# Side-chain replacements in a minibinder against a Flammeovirga DUF1569 protein

The target, a DUF1569 domain-containing protein from Flammeovirga, possibly one domain of it: MLLETEIQKLENLLHSEHFEQVNTSISARGVDWHVEHSLKAINLMIEGLIQSNPELYSPSFNLGWRVVKFLNKIPRGKAKAPKYSDNTNEVIMANVQAELEKTKKLVLQVDNLPENAFIKHFAFGHLNVKATKKLMYIHTNHHIKIIEDILK

The starting minibinder, 74 residues long: QKLSPEAKRELYRIFRDMNLEEVAKQVEEFLNNPEMQKMVEDFFDDGGDPGEDADEEDAALMRALLRIIRAARR

Co-folded model of the target and the binder:
């Protein structure tokens, strides 16, 4: 439910007259990049869940995940300009629309997965379906809040 | 920064069923992450109340982290 609301916000932004807006005092990237990045992250996480072997799910204590989950947010300072964001490829609206359509199809599959389907998150370790849904919401909401500050 | 014995006891009370060396290691790594520390502090400074909306164990953890952050600044 919460994730579907965030996906609807991404779709609204994709069709907004402000889709290509940039504000470098807020982010090195524009609205279009944040929308595309969010959709790609959702799709990557769901595909990871689908491809996992639930029998191998082996969670461990992760303080970072406990903090992020409780506070319902991730830090912005570390989110700026990771190495892959140095990619010079221009955001193309048709590609973002295609990514959105993929997201809509993948989201329908999530609740049918075994509960211990999981992703291997580089920072948080094994996250099962419930934890990954929470992370997808937190990550998408993080970027939507950055977009909102861009548009102020 | 190394944890004080008091901070270790508080964390061990919260995480009784866990590898205590691993817990301490992760908290010490947390103390080296200013963005995560800021998030914890801002939650409480913004009038956040972790009571009714939070898992009791997670709320206890956040309060313990705040105390540890503040103690490290003295």

The site centres on the target's residues 61 to 75. A loop carrying F61 leads into a helix with hydrophobic L63, V67, F70 and L71 and positively charged R66 and K69, followed by a loop with K73, I74 and P75. The binder meets this stretch with helices 2, 3 and 4 and nearby loops.

Nothing here is measured; all structures and effects on binding are computed predictions. Each mutant is made from, and compared with, the best design so far, called the reference. Replacements always refer to the binder.

## 1. F30H/M36F

What follows from putting histidine in helix 2 and phenylalanine in helix 3?

F30H/M36F scores about level with the starting design, which remains the reference. H30 rests against the target's L63, as F30 does. F36 keeps the target's V67 but trades P75 for L63, and the binder's M39 and L65 lose some contacts. The hydrophobic packing here seems to tolerate some rearrangement.

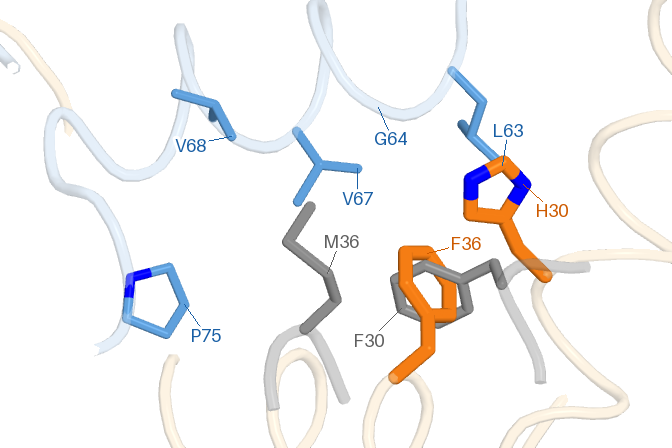
F30H and M36F beside the target's L63, V67 and P75, with old side chains gray, new ones orange and target residues blue. These views use one predicted model apiece and draw its polar contacts as dashes; the discussion ignores those that don't recur across predictions.

## 2. V27A/G48A

How does the binder fare with alanines at position 27 in helix 2 and loop position 48?

V27A/G48A is predicted to bind better and becomes the reference. The shorter A27 only grazes the target's L63, and position 48 has no lasting target contact in either form. Elsewhere, the binder's G51 gains a backbone-to-backbone hydrogen bond with the target's F70, M62 reaches the target's L71, and L65 leaves L63. The binder may sit more favorably, though neither replacement can be credited alone.

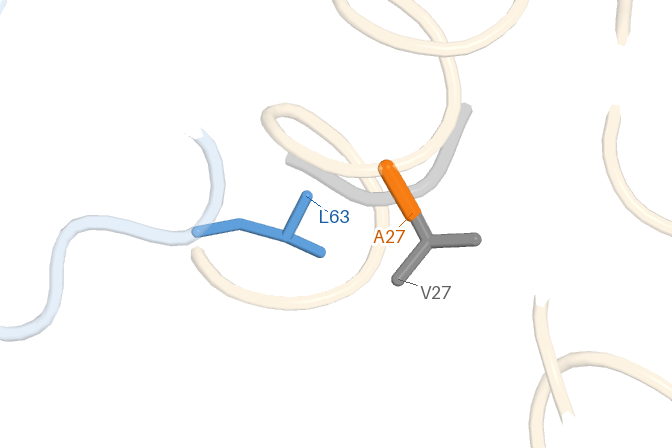
V27A next to the target's L63.

## 3. D55T

What does exchanging a loop aspartate for threonine do?

D55T leaves predicted binding about the same and is not kept. Neither side chain steadily touches the target. The binder's E35 gains contact with the target's P75, while D58 loses its salt bridge to the target's K69, suggesting that this charge pair is dispensable.

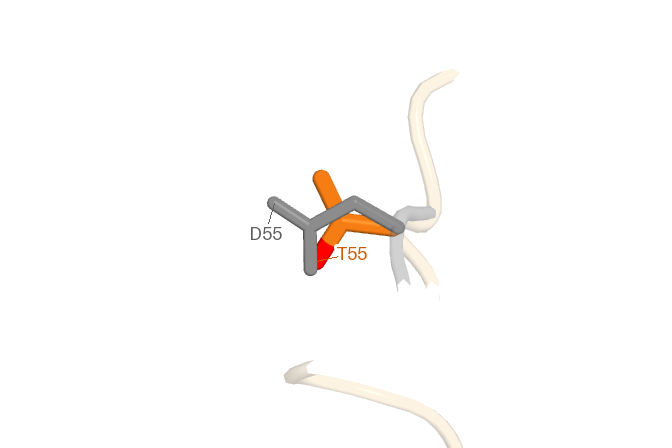
D55T, with no target residue near enough to draw.

## 4. E35A

What happens when a glutamate in helix 3 is trimmed to alanine?

E35A scores roughly even with the reference, which stands. Both residues merely brush the target's P75, so the carboxylate appears to contribute little there.

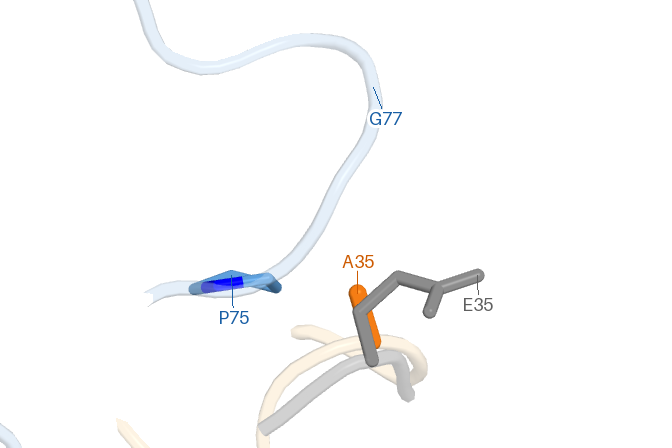
E35A with the target's P75 and G77.

## 5. A27Y/D53Q

What comes of tyrosine in helix 2 together with glutamine at loop position 53?

A27Y/D53Q is predicted to bind worse and is dropped. Y27 meets the target's L63 more fully than alanine, and the binder's M36, L61 and L65 gain hydrophobic contacts. Q53, however, loses the aspartate's faint contact with the target's K130 and K134. Lost charge attraction or strain from the bulky ring could be responsible; the added contacts evidently do not compensate.

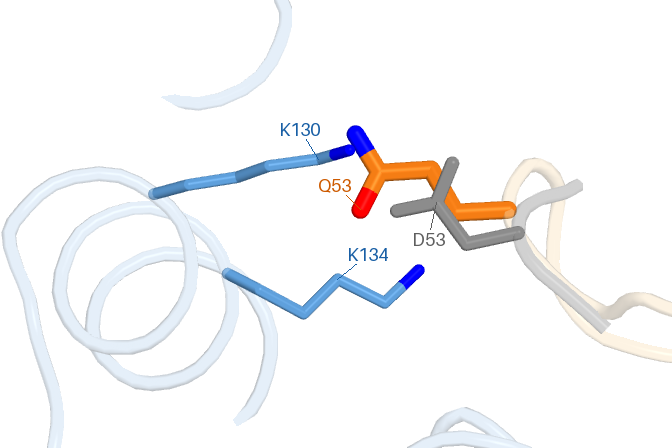
D53Q with the target's K130 and K134.

## 6. M62P

How does the design respond to proline in helix 4?

M62P scores about the same as the reference and is not adopted. Proline retains the target's F70 and L71 but no longer reaches V67. The binder's F15, M18 and Q26 stop packing against the target's F61, while its F15, F30 and L61 find new contacts. Proline usually disturbs a helix, so this repacking may offset a cost.

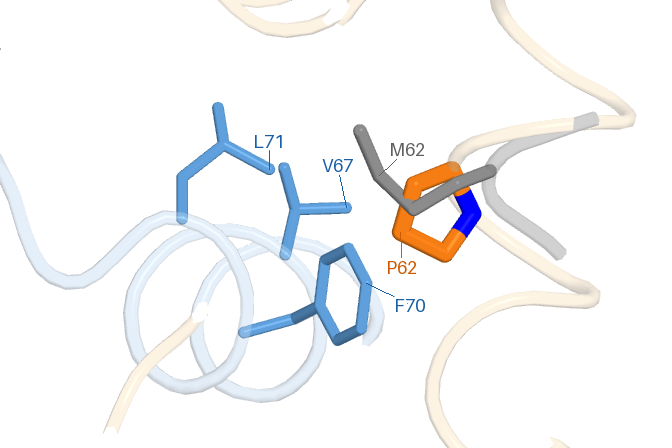
M62P beside the target's V67, F70 and L71.

## 7. Q26T

What is the effect of swapping one polar residue for another in helix 2?

Q26T is predicted to bind far worse, and glutamine stays. Q26 hydrogen-bonds to the target's backbone at F61 and L63 and lies against F61. T26 touches the target's N62 and L63 without those bonds. Its short, branched side chain probably cannot reach the backbone groups that the glutamine amide satisfies.

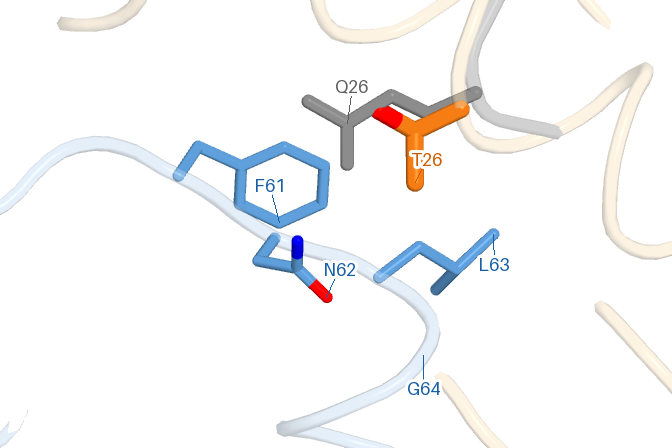
Q26T with the target's F61, N62, L63 and G64.

## 8. F43Q/G51L

What if helix 3 takes a glutamine and the following loop a leucine?

F43Q/G51L scores far below the reference and is discarded. F43 covers the target's F70 and L71, whereas Q43 keeps only L71. L51 touches F70 but lacks glycine's backbone hydrogen bond to it. Packing around the target's F61 also loosens, though mutant 6 tolerates that. The likelier cause lies at F70, in the missing aromatic partner, the missing bond or both.

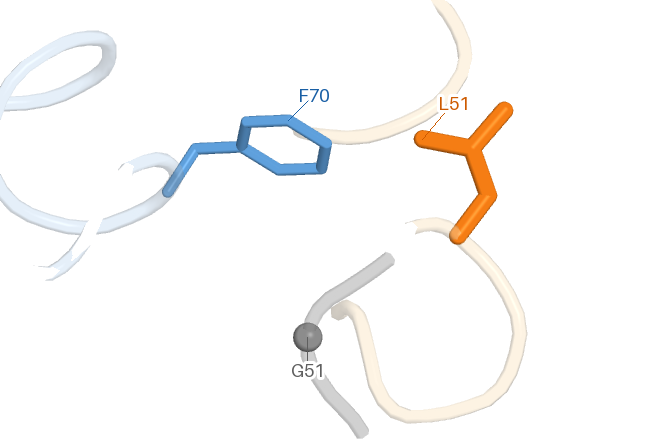
G51L near the target's F70, with the old binder laid onto the new pose.

## 9. R16P/E35A

How does E35A behave when paired with proline at loop position 16?

R16P/E35A scores above the reference, and both replacements are carried forward. A35 now settles against the target's P75, while neither R16 nor P16 has a steady target contact. Since E35A alone makes little difference to the same reference in mutant 4, the gain seems to need P16, alone or with A35. Proline may stiffen the loop beside the binder's F15 and M18.

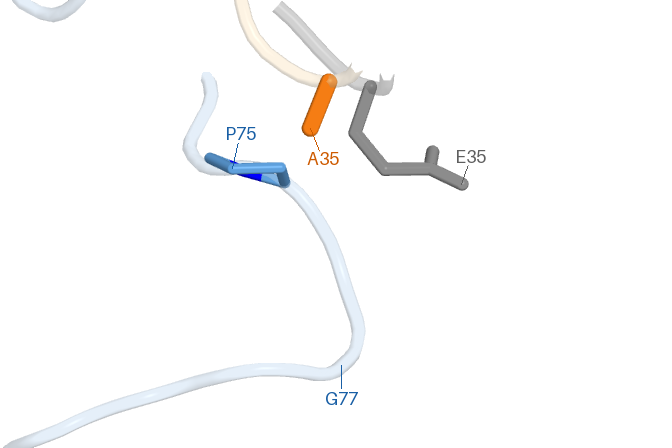
E35A near the target's P75 and G77.

## 10. M39R

What does arginine do in place of a helix 3 methionine?

With M39R the design is predicted to bind worse, so the reference holds. M39 lies across the target's L71, K73, I74 and P75, and R39 keeps only P75. A positive charge probably suits this largely nonpolar patch poorly, especially beside K73.

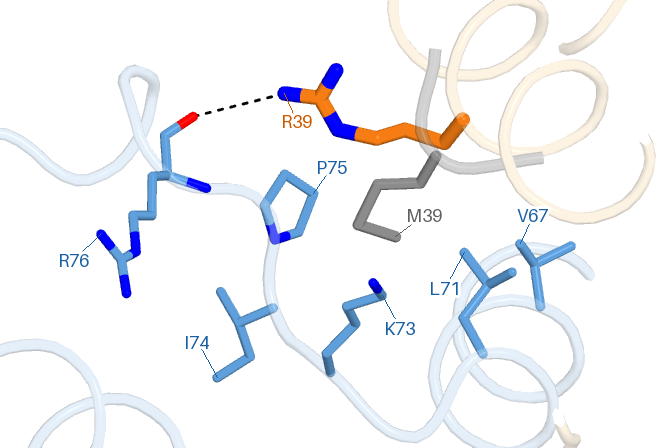
M39R among the target's L71, K73, I74 and P75.

## 11. Q26N/M39L

How do two conservative replacements, in helices 2 and 3, turn out?

Q26N/M39L scores below the reference and is set aside. L39 preserves methionine's contacts. N26 still hydrogen-bonds to the target's backbone at L63 but not at F61, and the binder's D58 loses its bridge to the target's K69. Mutant 3 tolerates losing that bridge, so the shorter amide is the leading suspect, though it is not tested alone.

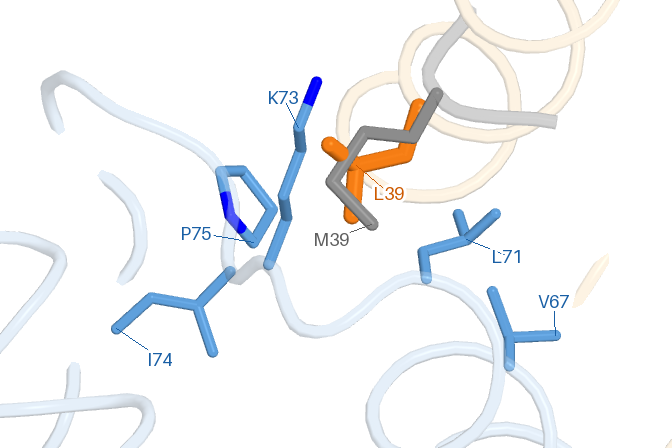
M39L among the target's L71, K73, I74 and P75.

## 12. F15M/Q26R

What results from methionine at loop position 15 and arginine in helix 2?

F15M/Q26R is predicted to bind far worse and is not kept. R26 still touches the target's F61 but makes none of glutamine's backbone hydrogen bonds. M15 retains F61 and loses the target's R66, and the binder's V23 comes away from F61. The lost bonds echo Q26T, although F15M may add to the cost.

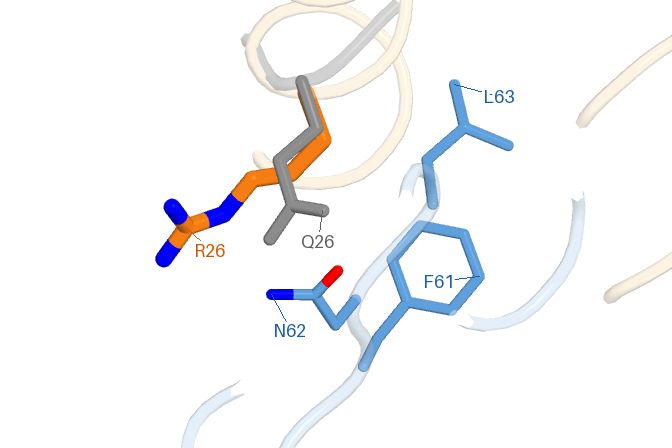
Q26R with the target's F61, N62 and L63.

## 13. Q26R/L61F

And if Q26R is paired with phenylalanine in helix 4?

Q26R/L61F scores far below the reference and is also dropped. In the reference, Q26 bonds to the target's backbone and the binder's L61 lies against the target's L63 and R66. The mutant cannot be placed reliably on the target, so there are no new contacts to interpret. The result fits a need for Q26 but does not isolate either replacement.

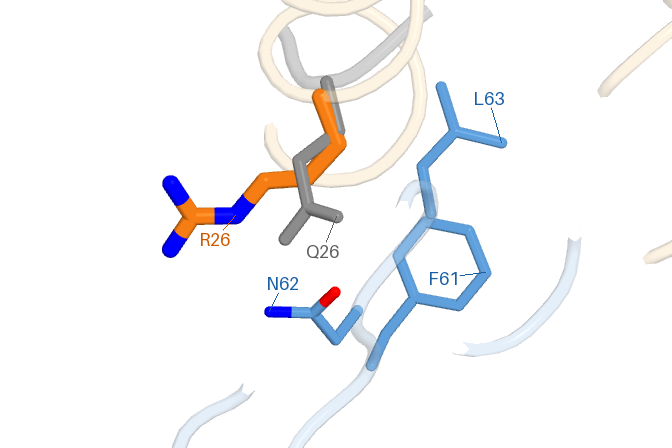
Q26R beside the target's F61, N62 and L63.

## 14. M36W

What happens with tryptophan at position 36 in helix 3?

M36W is predicted to bind about as well as the reference, which stays. Methionine contacts the target's G64, V67 and P75, while tryptophan meets V68, I74 and P75. As with phenylalanine in mutant 1, one set of hydrophobic contacts seems to substitute for another.

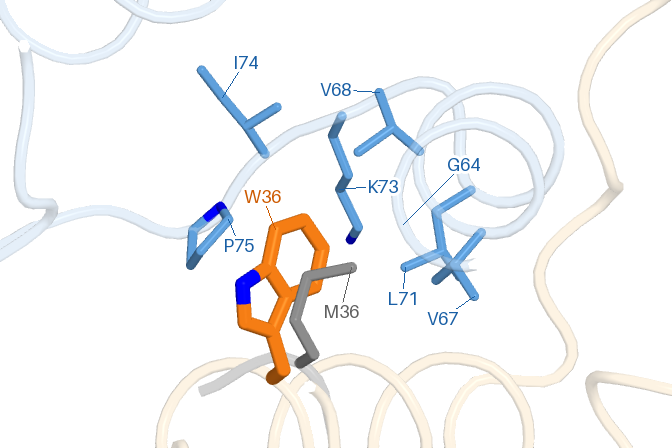
M36W with target residues including V67, V68, I74 and P75.

## 15. D49A/M62I

What do alanine at loop position 49 and isoleucine in helix 4 change?

D49A/M62I scores on a par with the reference and is not carried forward. Position 49 makes no stable target contact either way. I62 keeps the target's V67 and F70 and adds L71, which M62 does not hold in the current reference. That extra contact brings no evident gain.

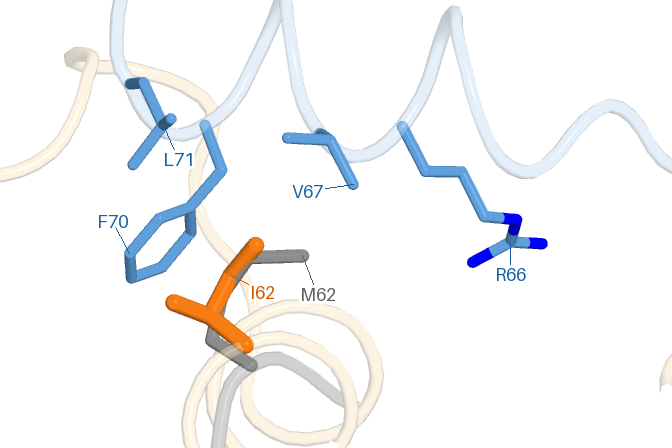
M62I with the target's R66, V67, F70 and L71.

## 16. M39V/E52W

How does valine in helix 3 combine with tryptophan at loop position 52?

M39V/E52W leaves predicted binding essentially unchanged, and the reference stands. V39 keeps only the target's P75, which the binder's M36 loses. W52 rests on the target's L2, where E52 only skims L2 and K134. Valine gives up the same contacts as arginine in mutant 10, so either arginine's charge is the real problem there or W52 compensates here.

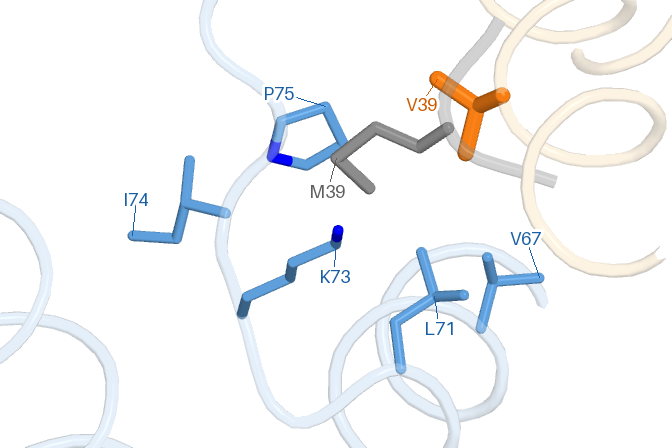
M39V among the target's L71, K73, I74 and P75.

## 17. P34E

What follows when a proline in helix 3 becomes glutamate?

P34E is predicted to bind better and becomes the reference. Neither residue has a lasting contact with the target, so contacts do not explain the gain. Glutamate might alter the start of the helix or be drawn to this lysine-rich site from a distance, but both ideas are conjecture.

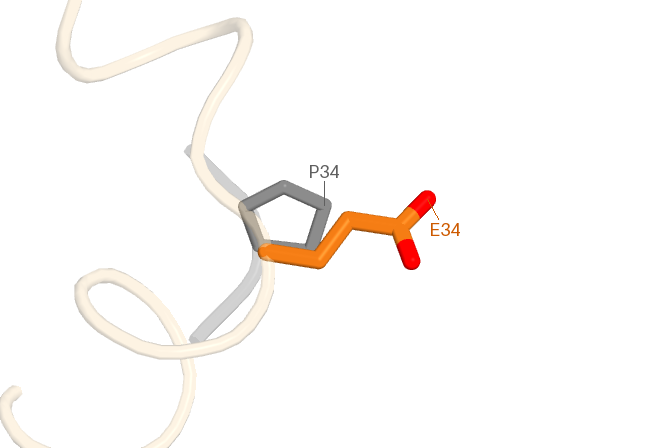
P34E, with no target residue close enough to show.

## 18. Y12A/M62P

How does M62P fare alongside alanine in helix 1?

Y12A/M62P scores close to the reference and is not adopted. Position 12 has no steady target contact before or after, and P62 keeps the target's F70 while losing V67. The binder's F30 and L61 take up V67 as M36 leaves it and G64, and the binder's E57 loses its salt bridge to the target's R66. Again, neighbors seem to cover for the proline.

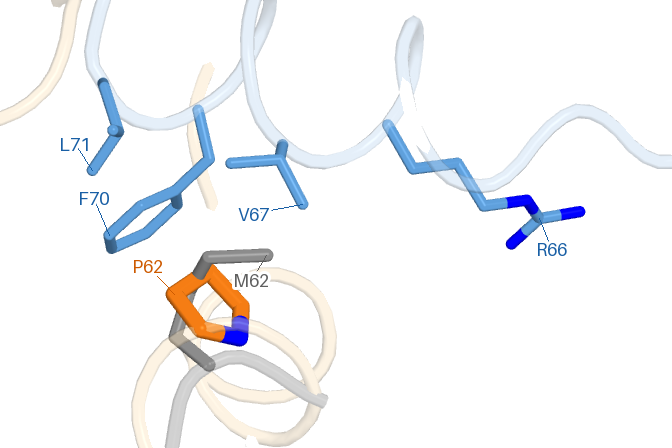
M62P with the target's R66, V67, F70 and L71.

## 19. Q26V/F30Y

What do valine and tyrosine do together in helix 2?

Q26V/F30Y is predicted to bind far worse and is discarded. Y30 contacts the target's L63 just as F30 does. V26 touches the target's F61 and L63, but its side chain cannot hydrogen-bond to their backbone, and the binder's V23 loses F61. F30Y may contribute, yet the pattern suggests that packing at position 26 cannot replace those bonds.

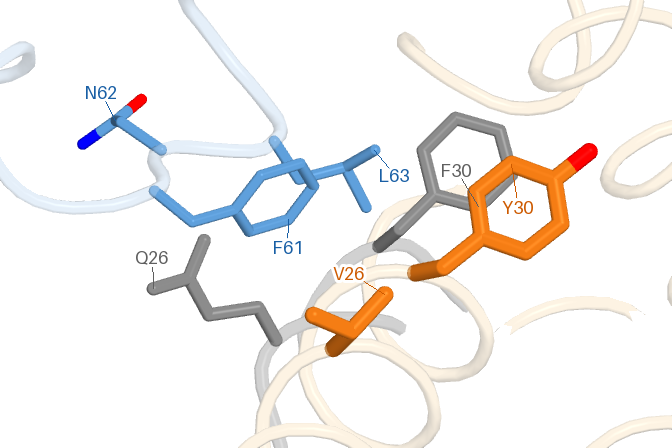
Q26V and F30Y with the target's F61, N62 and L63.

## The final design and what the target wants

The best design is mutant 17, which carries R16P/V27A/P34E/E35A/G48A and is predicted to bind far better than the start, with a confidently modelled interface.

Its sequence: QKLSPEAKRELYRIFPDMNLEEVAKQAEEFLNNEAMQKMVEDFFDDGADPGEDADEEDAALMRALLRIIRAARR

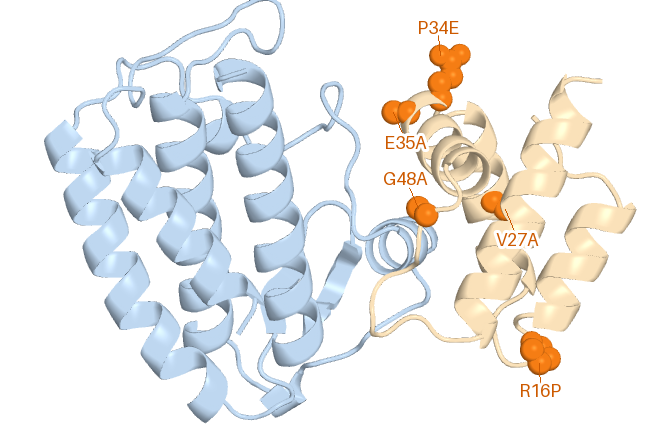
The final complex, with the target pale blue, the binder pale orange and side chains that differ from the start as orange spheres.

The predictions favor glutamine at binder position 26 most clearly, apparently because its amide reaches the target's backbone at F61 and L63. Every mutant that replaces it scores below its reference, although only threonine is tested alone. Around it, the binder's F15, M18 and V23 give the target's F61 hydrophobic partners, and F30, L61 and L65 do the same for L63.

At the target's F70, they favor keeping the binder's aromatic F43 together with G51 and its backbone hydrogen bond. Position 39 appears to want an uncharged, hydrophobic side chain facing the target's L71 to P75. Positions 36 and 62 accept several nonpolar shapes without a clear gain. The binder's acidic E57 and D58 complement the target's R66 and K69, though a single salt bridge can go at little predicted cost.

The changes to avoid are replacing Q26, putting arginine at 39, and the pairs F43Q/G51L and A27Y/D53Q. The predicted gains come from mutants that leave the central residues in place and alter the rim or positions off the interface, with alanine at 27, 35 and 48, proline at 16 and glutamate at 34.